# Shaping a nanobody against human GVINP1

How does a binder cover a greasy surface while satisfying the charges around it? This site on human interferon-induced very large GTPase 1 (GVINP1) mixes leucines and phenylalanines with glutamates, lysines and neutral polar groups. Burying the hydrophobic side chains is favorable, but stripping water from their polar neighbors carries a cost.

All structures and binding outcomes here are computed, not measured.

Target sequence: DKRLFVLSILGLQSSGKSTVLNALFGLQFTVSAGKCTQGAYMQLLKVEETFTEELGFDFVLAVDTEGLRAPEHSNKSKDRDNELVTFVIGLANLTLINIFGENPSEMQDILQIVVQAFLRMKQVKIFPSCLFVHQNVGEATATDQTMDGRRRLEQKLDEMAAIAAEQEQCLDVTCFSDVIRFDVNTHVYYFAHLWDGNPPMAPPNPRYSHNVQQLKSRILMTATQESRGNIMKISDVKSRVQ

Starting nanobody: QVQLVESGGGVVQPGRSLRLSCAASGATFSIYAMYWYRQAPGKQRELVAHSNWSGGNTNYADSVKGRFTISRDNSKNTMYLQMNSLKPEDTAVYYCAAGYVWYTGDHFEYWGQGTQVTVSS

Numbering runs sequentially along each chain, without an antibody scheme. Each variant is built from and compared with the parent sequence, meaning the best design so far.

## I31D

Problem: Is I31D likely to reinforce the interaction with the target?

Solution: No, it is predicted to undermine it, so the parent sequence stays. In CDR1, I31 rests against target Q213 and S217. With aspartate, the binder cannot be placed reliably. Trading a hydrophobic contact for a charge that prefers water may be responsible.

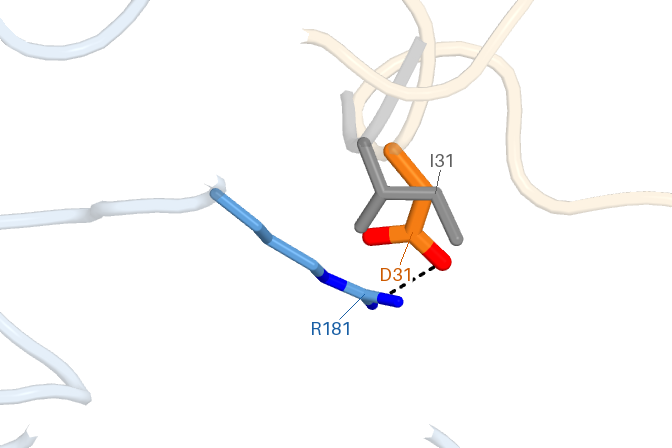
I31D near target R181, with the old binder laid onto the new pose; the old side chain is gray, the new one orange and target residues blue. These views use one predicted model apiece and draw its polar contacts as dashes; the text counts only contacts that most of the models share.

## H50R

Problem: Does H50R weaken or strengthen predicted binding?

Solution: It greatly strengthens predicted binding, and the change is kept. In CDR2, H50 only grazes target T50, whereas arginine forms a salt bridge with target E48. Its length and dependable positive charge probably suit this acidic loop.

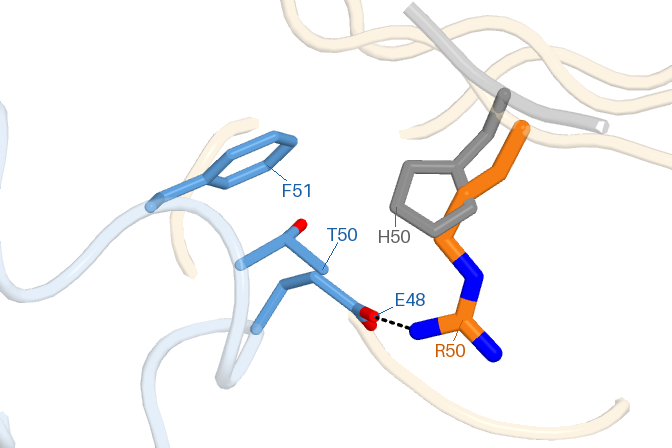
H50R with target E48, T50 and F51.

## A27L

Problem: A27L would impair recognition of the target. True?

Solution: Not true; recognition is predicted to improve, and leucine carries forward. Either residue at this CDR1 position merely brushes target Q213, so local contacts do not explain the gain. Elsewhere, binder R50 adds a salt bridge with target E49, and binder N52 moves its packing from target F51 to T50.

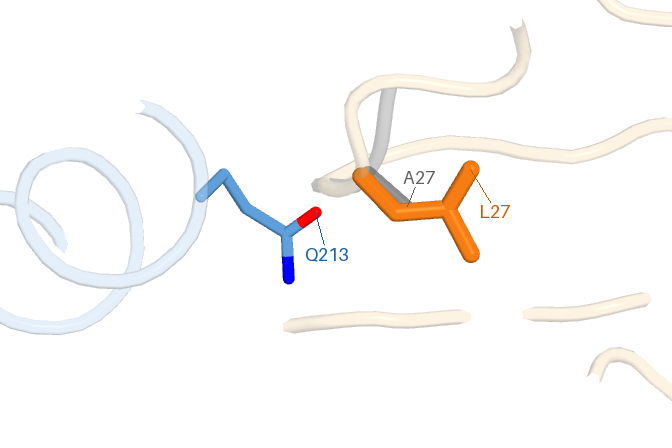
A27L with target Q213.

## N52A and Y100W

Problem: Are N52A and Y100W together likely to reinforce the interaction?

Solution: No, they are expected to undermine it, and both are dropped. In CDR2, alanine touches target F51 instead of T50 and loses asparagine's hydrogen bond to target E54. In CDR3, tryptophan contacts target L24, K216 and I219 but loses tyrosine's hydrogen bond to the K216 backbone. The binder also shifts. Either lost bond could matter, but the two effects cannot be separated.

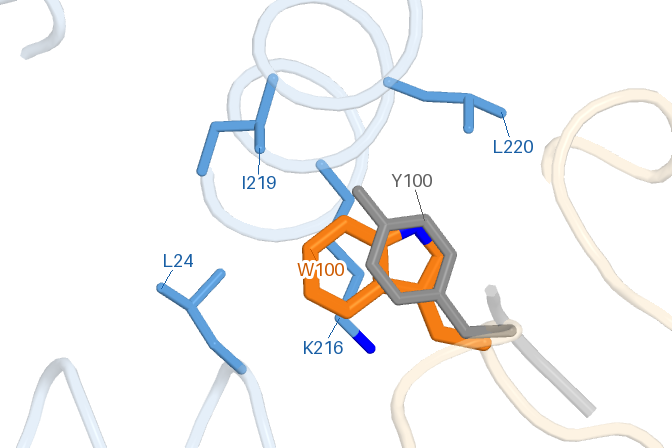
Y100W with target L24, K216, I219 and L220.

## W102Y

Problem: Does W102Y weaken or strengthen modelled binding?

Solution: It sharply weakens modelled binding, so tryptophan stays. In CDR3, W102 nestles among target L7, L24, F25, L45, V60 and I219 and hydrogen-bonds to the L24 backbone. Tyrosine yields no trustworthy pose. Its hydroxyl may be poorly accommodated in such hydrophobic surroundings.

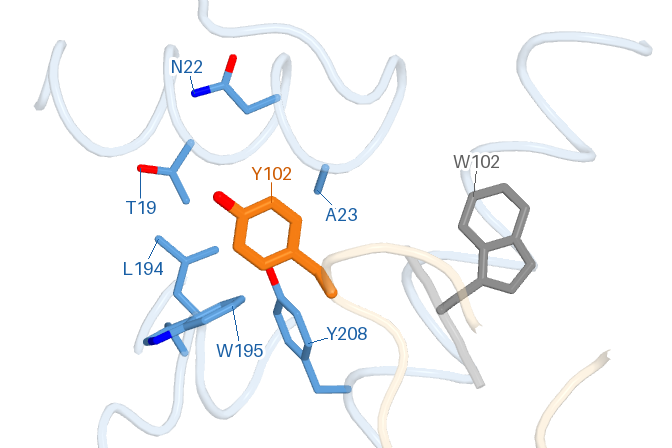
W102Y, with the old binder laid onto the new pose, near target T19, N22, A23, L194, W195 and Y208.

## I31E and Y32D

Problem: Combining I31E and Y32D would impair recognition. True?

Solution: True, predicted recognition is severely impaired, and neither change is kept. Binder I31 lies against target K216, S217 and L220, while binder Y32 hydrogen-bonds to target Q213 and K216. The acidic pair leaves no dependable placement. This echoes I31D, although neither change can be blamed alone.

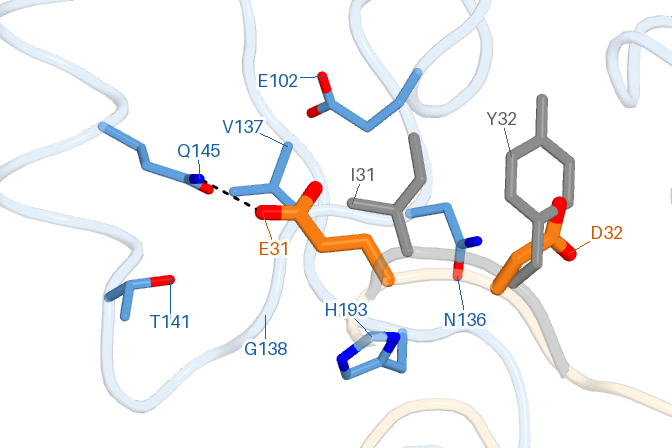
I31E and Y32D, with the old binder laid onto the new pose, near target residues including E102, N136, Q145 and H193.

## S51I and N52S

Problem: Is the interaction likely to be reinforced by S51I with N52S?

Solution: Yes, it is predicted to be reinforced, and both join the parent sequence. Binder position 51 makes no lasting target contact either way. Binder S52, like asparagine, touches target T50 and hydrogen-bonds to E54. Nearby, binder N57 switches its hydrogen bond from target E53 to E54. CDR2 may settle more favorably, but the credit belongs to the pair.

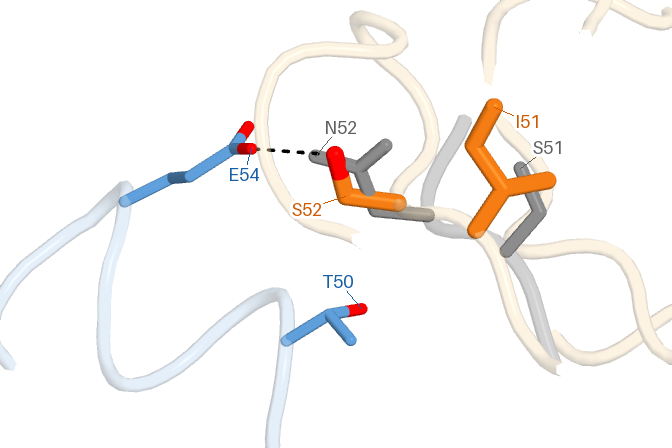
S51I and N52S with target T50 and E54.

## N57G

Problem: Does N57G weaken or strengthen computed binding?

Solution: Neither; computed binding is about steady, and the parent sequence stands. Binder N57 packs against and hydrogen-bonds to target E54, whereas glycine only skims that region. The bond seems dispensable, perhaps because other CDR2 residues also engage this glutamate.

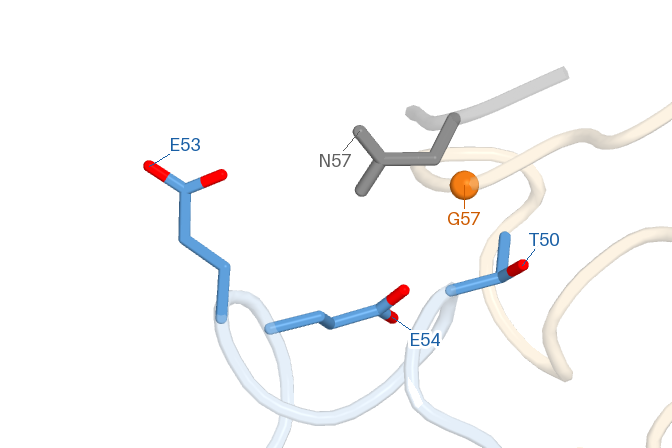
N57G with target T50, E53 and E54.

## Y100Q

Problem: Y100Q would impair recognition. True?

Solution: True, predicted recognition suffers greatly, so tyrosine remains. Glutamine still touches target K216 but loses the hydrogen bond to its backbone, and the binder shifts. The variant containing Y100W also loses this bond, suggesting that tyrosine's rigid ring holds its hydroxyl in a useful place.

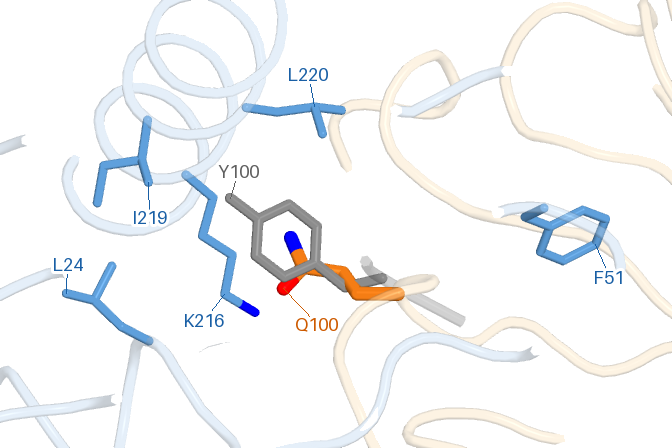
Y100Q with target L24, F51, K216, I219 and L220.

## W53F

Problem: Is W53F likely to reinforce the interaction?

Solution: No, the predicted interaction is left much as it is, and the change is not adopted. In CDR2, both rings contact target F51 and L220. Phenylalanine replaces tryptophan's hydrogen bond to target E54 with simple packing, so aromatic coverage appears to matter more than that bond.

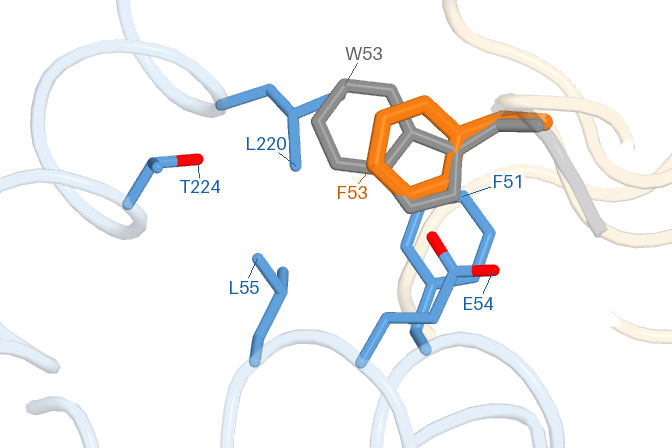
W53F with target F51, E54, L55, L220 and T224.

## N57S

Problem: Does N57S weaken or strengthen predicted binding?

Solution: It slightly strengthens predicted binding and enters the parent sequence. Serine keeps a side-chain hydrogen bond to target E54, adds one through its own backbone and touches target T50. Binder R50 also regains its salt bridge with target E48, while binder Y32 loses contact with target Q213. A shorter polar side chain may let CDR2 sit closer.

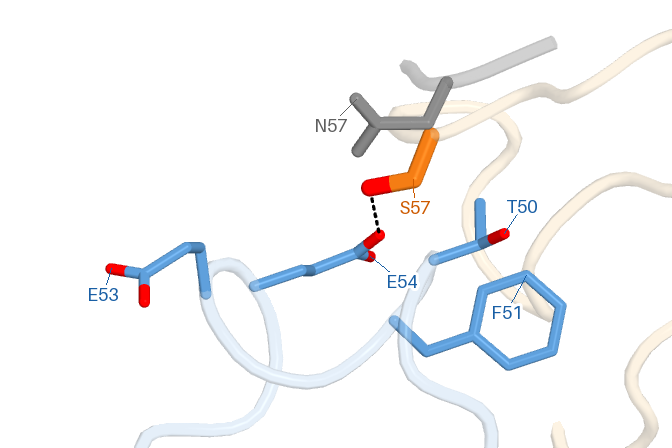
N57S with target T50, F51, E53 and E54.

## W102F

Problem: W102F would impair recognition. True?

Solution: Not true; modelled recognition stays roughly steady, and the parent sequence is retained. Phenylalanine loses the bond to the target L24 backbone but still meets target F25, V60 and I219 and reaches F5 and F57. Since it is tyrosine without the hydroxyl, that group becomes a likelier cause of the W102Y result than ring size.

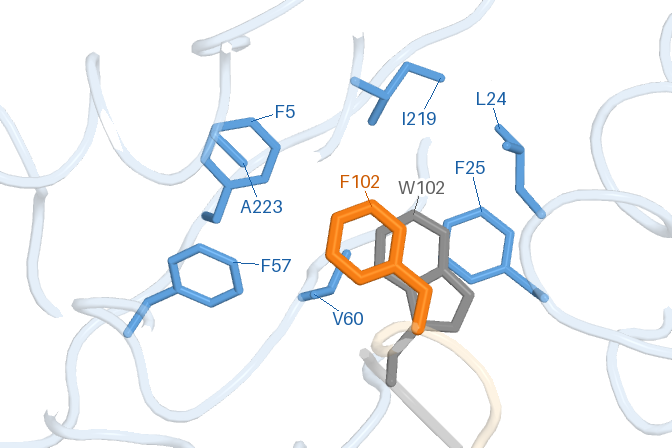
W102F with target F5, L24, F25, F57, V60 and I219.

## T104H

Problem: Is the interaction likely to be reinforced by T104H?

Solution: No, it is expected to remain about the same, and threonine stays. In CDR3, T104 leans on target V47 and E48, and histidine on target K46 and E48. One loose fit seems to replace another. Binder E109 loses its salt bridge with target K216 without evident net cost.

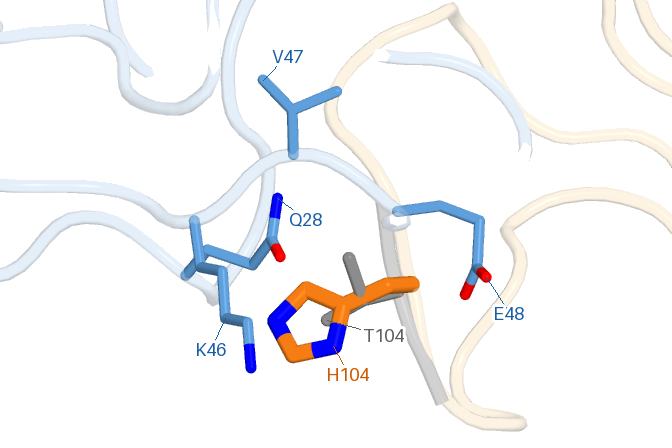
T104H with target Q28, K46, V47 and E48.

## S52E

Problem: Does S52E weaken or strengthen computed binding?

Solution: It weakens computed binding, so serine remains. Binder S52 hydrogen-bonds to target E54, whereas glutamate puts a negative charge beside it. Repulsion is a plausible cause, and the salt bridge between binder R50 and target E48 also disappears.

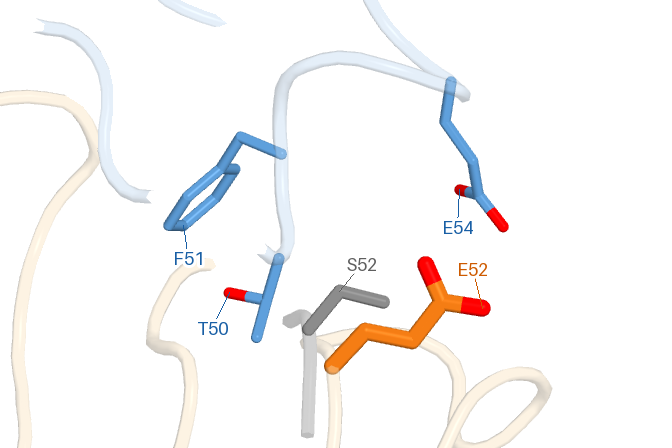
S52E with target T50, F51 and E54.

## What this target wants

The best design combines A27L, H50R, S51I, N52S and N57S. It is predicted to bind far better than the starting nanobody, with a confidently modelled interface.

Final sequence: QVQLVESGGGVVQPGRSLRLSCAASGLTFSIYAMYWYRQAPGKQRELVARISWSGGSTNYADSVKGRFTISRDNSKNTMYLQMNSLKPEDTAVYYCAAGYVWYTGDHFEYWGQGTQVTVSS

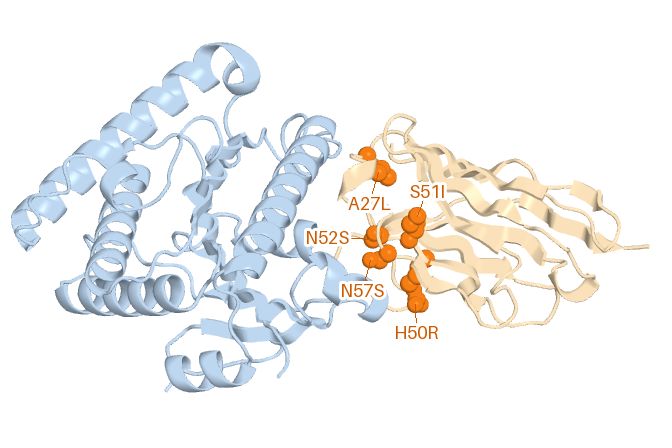
The final complex, with the target pale blue, the binder pale orange and side chains that differ from the start as orange spheres.

The predictions favor hydrophobic packing supported by well-placed polar groups. Binder position 102 suits tryptophan or phenylalanine against target F25, V60 and I219, and position 53 accepts either ring against target F51 and L220. Tyrosine is preferred at binder position 100, where it reaches the target backbone, and isoleucine at 31.

Along the acidic stretch, the predictions favor binder R50 facing target E48, and small hydrogen-bonding side chains at binder positions 52 and 57 around target E54. They disfavor acidic residues at binder positions 31 and 52, tyrosine at 102 and glutamine at 100.